# Fitting an antibody to a Klebsiella/Raoultella immunity protein

When hydrophobic side chains lie among charged ones, a binder has to cover the greasy surface without stripping the polar groups of water and leaving them unpaired. That was the problem posed by this immunity protein from the Klebsiella/Raoultella group, whose largely helical site mixed leucines, isoleucines and aromatic rings with aspartates and arginines.

Target sequence: MSDIELERFKTMLREESIDDLLTALAYKMPLHRLDPLIIRGRTEHITNSELIESFDRLYKAGILMTGENGQVVKGPKWVEPEFVKTEKYFPHPR

Starting antibody Fv: VH: QVQLQQSGDDLVKPGASVKLSCKASGYDFTHYIIDWIKQRPGQGLEWIGRILPNNGQTYYNEIFKGKATLTVDISSSTAYIQLSSLSSEDSAVYFCARGIQFFHALLYWGQGTSVTVSS VL: DIQMTQSPASLSASVGETVTITCRTSGDIDNALAWYQQKQGKSPQLLVYNADRLMDGVPSRFSGSGSVTQYTLKISSLQPEDFGNYYCQHYNPRSNTFGGGTKVEIK

The two are predicted to dock like this:
Amino acid sequence: MSDIELERFKTMLREESIDDLLTALAYKMPLHRLDPLIIRGRTEHITNSELIESFDRLYKAGILMTGENGQVVKGPKWVEPEFVKTEKYFPHPR
Amino acid sequence: QVQLQQSGDDLVKPGASVKLSCKASGYDFTHYIIDWIKQRPGQGLEWIGRILPNNGQTYYNEIFKGKATLTVDISSSTAYIQLSSLSSEDSAVYFCARGIQFFHALLYWGQGTSVTVSS
Amino acid sequence: DIQMTQSPASLSASVGETVTITCRTSGDIDNALAWYQQKQGKSPQLLVYNADRLMDGVPSRFSGSGSVTQYTLKISSLQPEDFGNYYCQHYNPRSNTFGGGTKVEIK
Repeated sequence: MSDIELERFKTMLREESIDDLLTALAYKMPLHRLDPLIIRGRTEHITNSELIESFDRLYKAGILMTGENGQVVKGPKWVEPEFVKTEKYFPHPR
Repeated sequence: QVQLQQSGDDLVKPGASVKLSCKASGYDFTHYIIDWIKQRPGQGLEWIGRILPNNGQTYYNEIFKGKATLTVDISSSTAYIQLSSLSSEDSAVYFCARGIQFFHALLYWGQGTSVTVSS
Repeated sequence: DIQMTQSPASLSASVGETVTITCRTSGDIDNALAWYQQKQGKSPQLLVYNADRLMDGVPSRFSGSGSVTQYTLKISSLQPEDFGNYYCQHYNPRSNTFGGGTKVEIK
């Protein structure tokens, strides 16, 4: 990962909403890895409750759901967050 | 408030079966896993298994296969553990617990149900 | 099939002392580790998850650390309410494994 890509990733973690970060990332990696990325990527303190409530909102909304093996997967109402659609941080996704 | 209310304590005979319940409230029952944990008197915690209420999928600690059967009733938001062919080694407190998320640490615990197997 | 070795099995300490409990794993668990406190006759209570993330409302004298195969719970300036049993736990989507426990007693 180039220095520019790393800085864009850090900026994404810092600036996007927790709901949008979970929507974009939670189905791609286990939450025990994602939690510290979000916590360390933000300038403000994120409480356990804030992260848990965000996850619960996304489940209630049908954006995320549980897959057959207990993993987080895209739910039936999953929609790309705006920052992903516009390629705000990674214009050539891979 | 998330709560897990477990059924009352049981005194049972060797060779019998028992079914313990864990009623969940304060959250959507189908969104989170339920784990079951055994603790014999004066001993540590021993993971029995996990059930996914959304589809009924179970995972078991190998030593509890054939001993424990996990089920759920979504309409009553209740998880169950059935223990078969009871012996003195099954005398323990049995806890149900719910994770923070589906594969994370166990934040919410029931109060435990004591099962005593007597001859 | 991760083996969890928790040490010590027991310890005696006075109020005000600092104690350390260690959990060693047979393979890399990627910080998927929690610490629990259990008082006599009660349910376990979650103190720390993801190796070092303190739960809301847990006193700051508790801290978790470690990585890969060695993890530590530190209790600084022990208080009377801290005596009891402590367990580490490795978690993943299909299973949990608990350490053998550490009994912390008043000296």

All structures and binding outcomes here were computed, not measured. Numbering is sequential along each chain. Antibody residues carry a VH or VL label, and all others belong to the target. Each design was made from the working design, the best one up to that point.

## CDR-H2 and the light-chain contacts

VH L52S + VL Y49F gave a much poorer predicted binder than the starting antibody. VH L52 had rested against target N69 and G70, while the framework residue VL Y49 had hydrogen-bonded to D35 and N48. Serine offers less packing surface and phenylalanine lacks the hydroxyl, so either loss could have mattered, but the variant could not be placed reliably on the target.

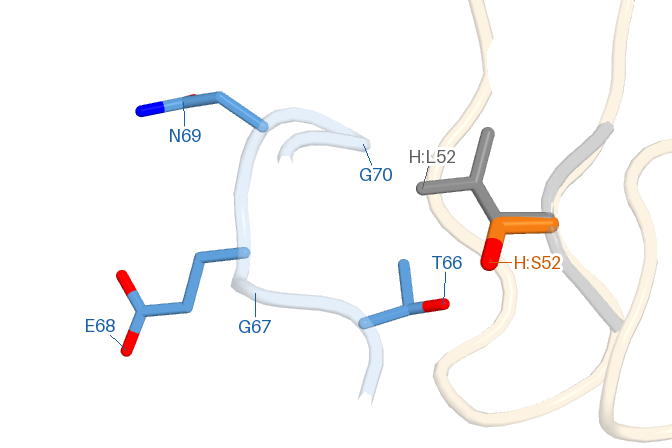
VH L52S, laid onto the earlier pose near target T66 to G70, with the old side chain gray, the new one orange and target residues blue. Throughout, dashed lines are the polar contacts of just the one model drawn; the text follows the consensus of the predictions, so the two can differ.

With VH H104D + VL D56P + VL P93I, predicted binding was much weaker. Of the three original residues, only VL D56 had been well engaged, hydrogen-bonding to target N48 and S49. Proline has neither a carboxylate nor a backbone NH, making that mutation a plausible cause, although no dependable pose was available to check.

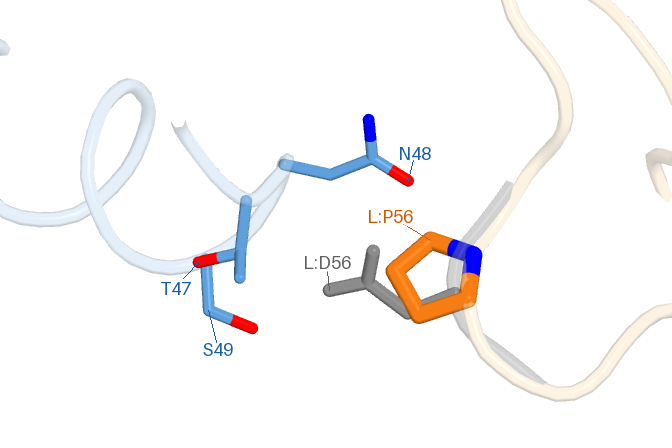
VL D56P, laid onto the earlier pose beside target T47, N48 and S49.

VH Y59E + VL L54W was predicted to diminish binding. VL W54 gained a hydrogen bond from its backbone to N48, but VH E59 lost the tyrosine's faint contact with E68 and N69, and the backbone of VL D30 lost its bond to H32. Placing a glutamate near target E68 may also have introduced repulsion.

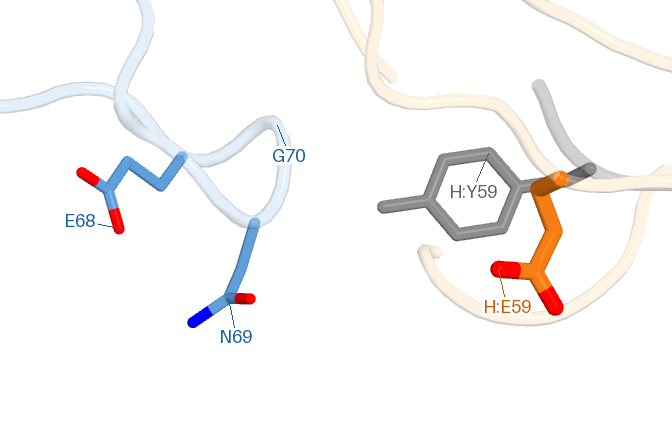
VH Y59E with target E68, N69 and G70.

The modelled interaction became much weaker with VL D30G + VL N31D + VL Y49W. VL D30 had hydrogen-bonded to H32 and formed a salt bridge with R33, whereas VL N31 had only grazed H32. Glycine removed the bridging charge, and tryptophan put a larger ring where tyrosine had bonded to D35 and N48. The new pose was too uncertain to interpret, and the starting antibody remained the working design.

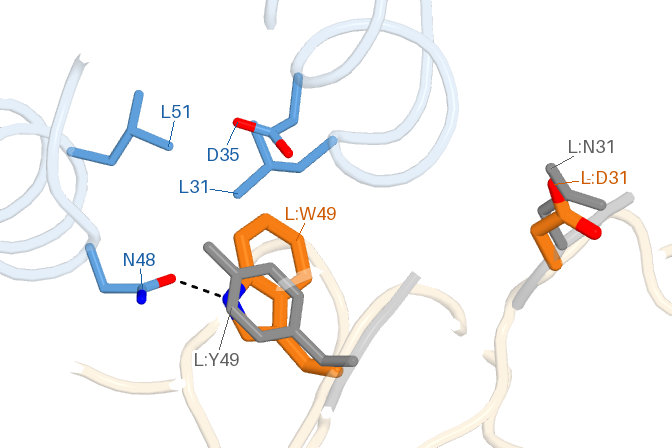
VL Y49W and VL N31D with target L31, D35, N48 and L51.

## CDR-H3 and its neighbours on the helical face

VH Q57N + VH F102Y + VL A32V made a better predicted binder. VH F102 had lain against target Y59 and T66, but the tyrosine sat elsewhere, among L22, L31, L51 and F55, and hydrogen-bonded to D35. A ring tipped with a hydroxyl plausibly suited a hydrophobic pocket with an acid at its edge.

Meanwhile, VH Q101 left F55 to bond with T66 and the G70 backbone, VH N57 bonded to the E68 backbone, and VL V32 kept alanine's contact with H32. No single mutation could be given the credit, and all three entered the working design.

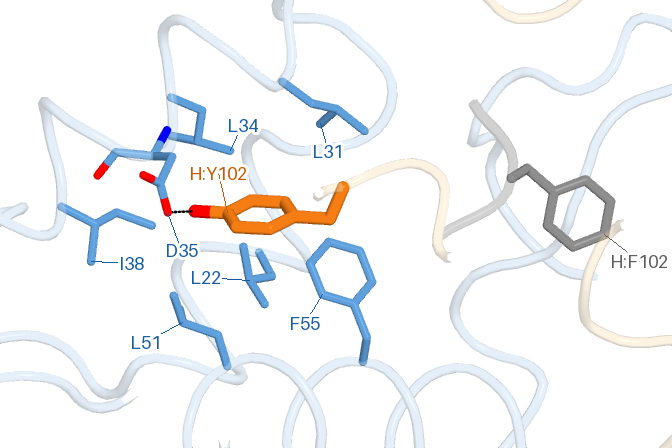
VH F102Y, with the old binder laid onto the new pose, among target L22, L31, L34, D35, I38, L51 and F55.

VL D30N + VL Y49D was predicted to diminish binding sharply. Neutral VL N30 still touched H32, but the hydrogen bonds to it and the salt bridge to R33 were gone. VL D49 made no lasting contact where tyrosine had bonded to D35. The pair removed a negative charge near an arginine and added one near an aspartate, both probably unfavorable.

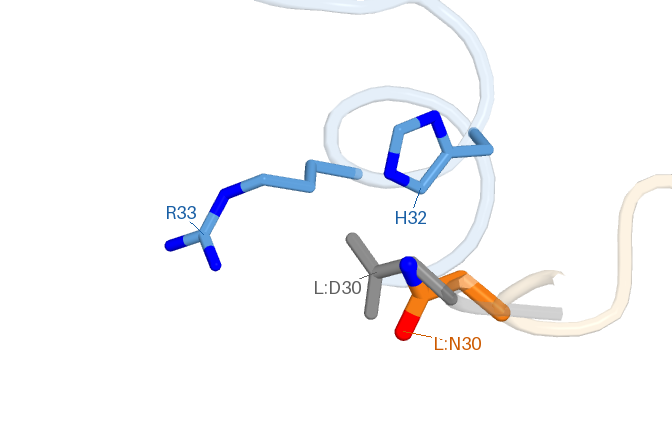
VL D30N beside target H32 and R33.

For VH F103L + VL M55Q, predicted binding was weaker. The phenylalanine had pressed against N48 and I52, which the smaller leucine hardly reached. VL Q55 replaced methionine's packing against N48 with a hydrogen bond, apparently too little to make up for the lost surface.

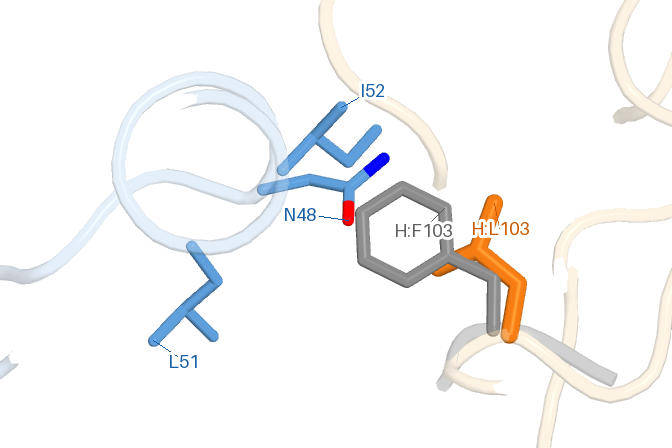
VH F103L with target N48, L51 and I52.

The modelled interaction grew stronger with VH I100H + VH Q101P. VH H100 lay against F55, where isoleucine had met I52, and VH P101 traded glutamine's hydrogen bonds for contact with F55 and V72. Next door, VH Y102 moved away from D35 and L51 toward A26 and P30, bonding to the M29 backbone. Proline may have helped by covering nonpolar surface while stiffening the loop, though it was not tested alone. Both mutations were carried forward.

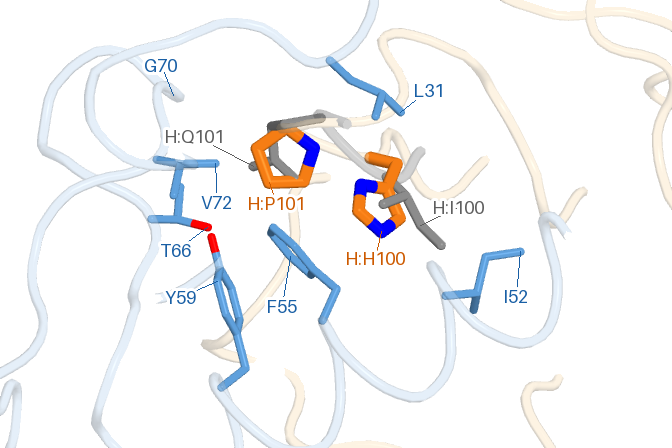
VH Q101P and VH I100H with target L31, I52, F55, Y59, T66, G70 and V72.

VH Y102L + VH L107M + VL D30G produced a poorer predicted binder. VH L102 retained L31, F55 and V72 but lost A26, P30 and the bond to M29. VL G30 kept only a backbone hydrogen bond to H32, with no salt bridge to R33. Since VH M107 met I52 just as leucine had, the other two mutations seemed the likelier causes.

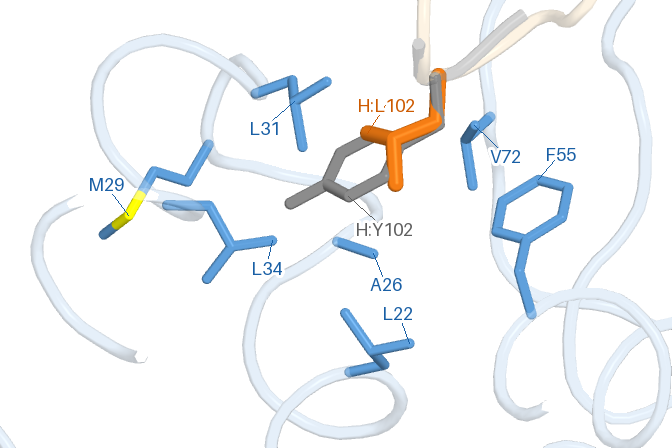
VH Y102L among target L22, A26, M29, L31, L34, F55 and V72.

VH H31D + VH F103V + VH H104S was predicted to boost binding. The mutated residues' own contacts did not explain why. VH D31 preserved the packing against target Y59 and the backbone bond to T66, VH V103 kept I52 while giving up L31 and L51, and VH S104, like the histidine, had no consistent partner.

Their neighbours did gain: VH H100 added contact with I52 and a hydrogen bond to target D56, and VH Y102 exchanged its M29 bond for one to D35. Smaller side chains may have let CDR-H3 settle differently. All three mutations joined the working design.

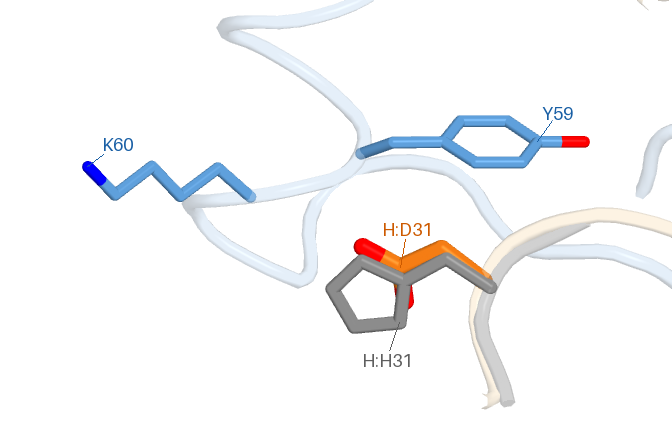
VH H31D beside target Y59 and K60.

## Around F55 and the E68–N69 loop

VH P101D + VH Y102W + VL P93Q left predicted binding much weaker. Locally, little seemed lost: the tryptophan kept the D35 bond and added L22 and L34, and VL Q93 reached Q71 as well as G70. However, VH D101 now held a charge against nonpolar F55 and V72, probably at a cost in desolvation. VH L107 also lost I52, and VL D56 lost hydrogen bonds to N48, suggesting a disturbed fit farther away.

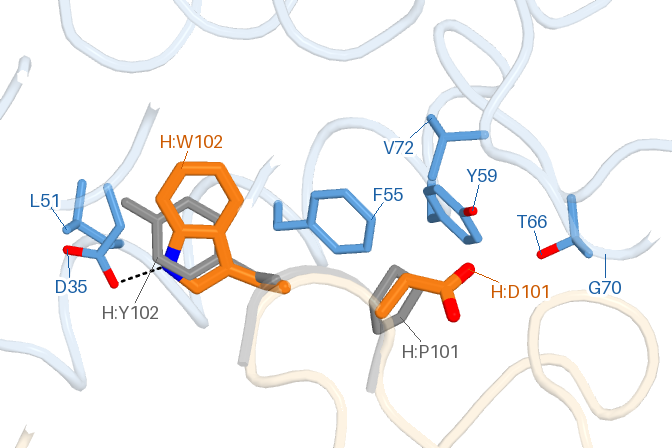
VH Y102W and VH P101D with target D35, L51, F55, Y59, T66, G70 and V72.

After VH Y59F + VL R94V, predicted binding was essentially unchanged. VH F59 packed against N69, which the tyrosine had only brushed, while VL V94 replaced arginine's hydrogen bond to N69 with packing. Either this loop tolerated both kinds of contact or the effects cancelled. Neither mutation was kept.

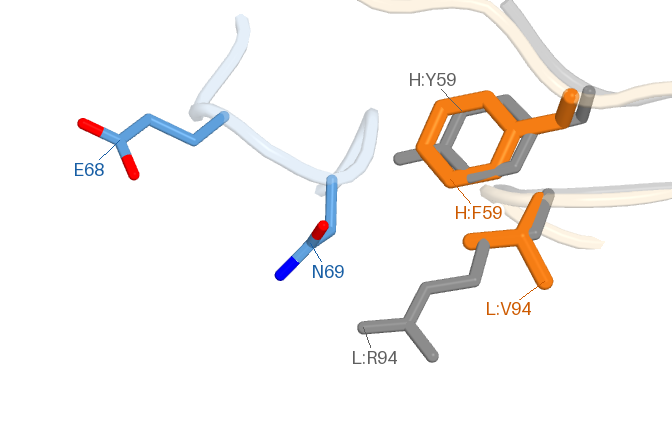
VH Y59F and VL R94V beside target E68 and N69.

VH L52F + VH Y102H yielded a much poorer predicted binder. VH F52 extended its contact from N69 to T66 and G70, but nearby VH N57 lost its bond to the E68 backbone. VH H102 stayed against L51 and F55 while losing L31 and the hydrogen bond to D35. Crowding at the loop and a less complete filling of the pocket could both have contributed.

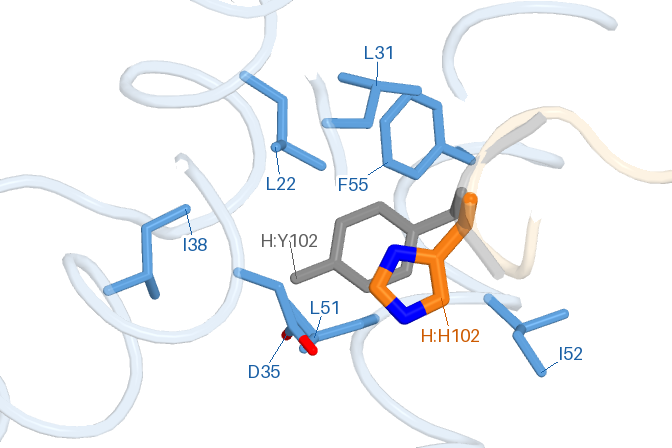
VH Y102H among target L22, L31, D35, I38, L51, I52 and F55.

The modelled interaction weakened greatly with VH D31S + VH P101V + VL Y49N. VH S31 reproduced aspartate's contacts, and VH V101 kept F55 and V72 while adding target Y59. The short VL N49, though, no longer reached N48, and VH Y102 lost L31. Valine could supply a hydrophobic surface, but perhaps not the backbone shape that proline had imposed.

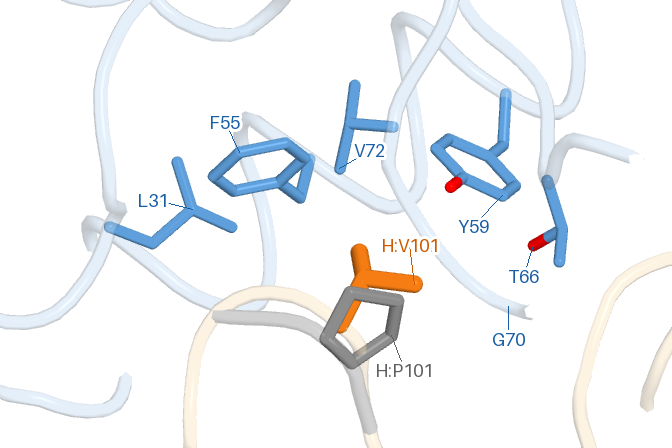
VH P101V with target L31, F55, Y59, T66, G70 and V72.

VH P101V + VH Y102H was predicted to diminish binding steeply. Here histidine kept all of tyrosine's partners, including the D35 hydrogen bond, so that bond alone was evidently not enough. Valine lost F55, VH H100 and VH L107 both lost I52, and the salt bridge from VL R53 to D35 disappeared. A more flexible loop carrying a smaller, more polar ring may have fitted less snugly.

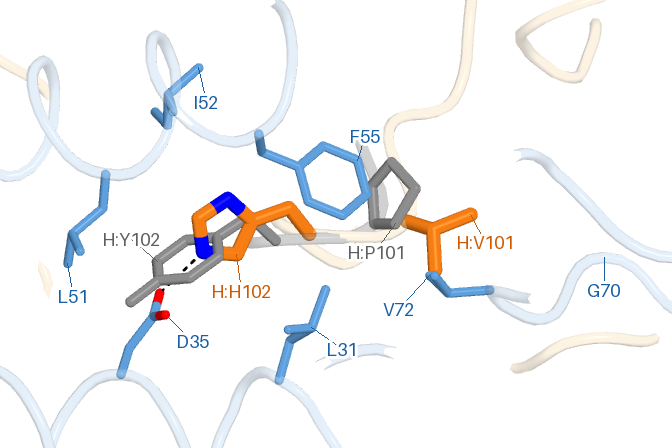
VH Y102H and VH P101V with target L31, D35, L51, I52, F55, G70 and V72.

## CDR-L2 against D35 and N48

With VL Y49S + VL N50T + VL R53I, predicted binding was far weaker. VL T50 preserved the contact with H32, but VL S49 lost N48. VL I53 only skimmed the surface where arginine had paired with D35 and lain along I39. VL L54 and VL D56 also lost hydrogen bonding to N48, suggesting that this whole polar edge had loosened. The mutations were dropped.

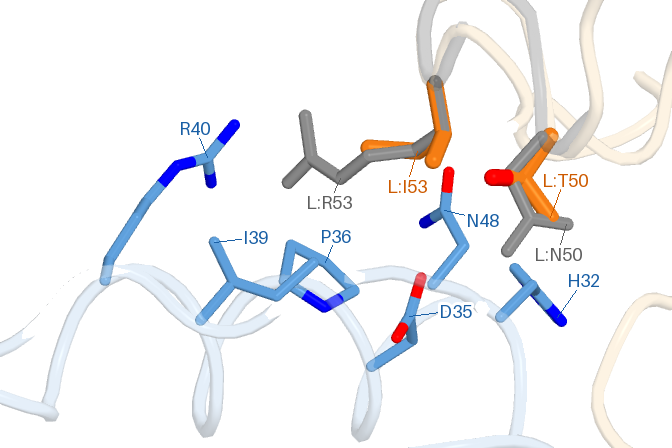
VL R53I and VL N50T with target H32, D35, P36, I39, R40 and N48.

## The whole interface

The best design overall was a much better predicted binder than the starting antibody, with a confidently modelled interface. It carried VH H31D + VH Q57N + VH I100H + VH Q101P + VH F102Y + VH F103V + VH H104S + VL A32V.

Final sequence: VH: QVQLQQSGDDLVKPGASVKLSCKASGYDFTDYIIDWIKQRPGQGLEWIGRILPNNGNTYYNEIFKGKATLTVDISSSTAYIQLSSLSSEDSAVYFCARGHPYVSALLYWGQGTSVTVSS VL: DIQMTQSPASLSASVGETVTITCRTSGDIDNVLAWYQQKQGKSPQLLVYNADRLMDGVPSRFSGSGSVTQYTLKISSLQPEDFGNYYCQHYNPRSNTFGGGTKVEIK

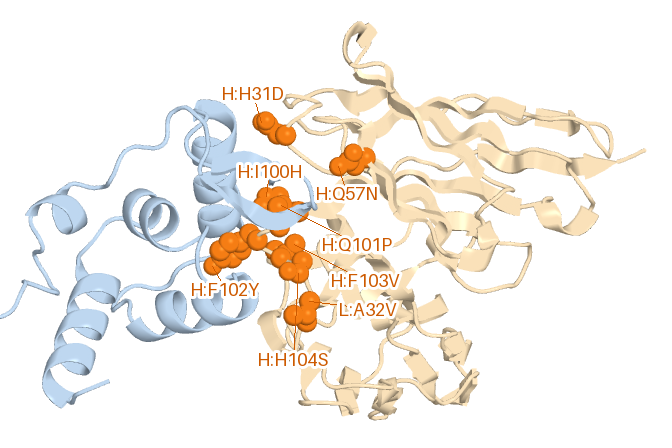
The whole final complex, with the target pale blue, the binder pale orange and side chains that differ from the start as orange spheres.

The predictions favored a CDR-H3 that covered the hydrophobic face while pairing with the acids beside it. That meant a tyrosine at VH 102 against L31, L51 and F55 and bonded to D35, a rigid, nonpolar proline at VH 101 against F55 and V72, and a histidine at VH 100 spanning I52, F55 and target D56. Aliphatic side chains at VH 103 and VH 107 also covered I52.

Around that core, they favored complementary polar groups: an acid at VL 30 for H32 and R33, an arginine at VL 53 for D35, an aspartate at VL 56 for N48 and S49, a tyrosine at VL 49 beside N48, and CDR-H2 asparagines for the T66 and E68 backbones.

Because mutations always came in groups, these preferences remain inferences. Still, predicted binding fell in every design that replaced VL D30, VL Y49, VL R53 or VL D56, or that replaced VH P101 or VH Y102 once they were in place. The predictions favored keeping those residues, avoiding a charge against F55 and V72, and passing up extra bulk when it cost hydrogen bonds at the rim.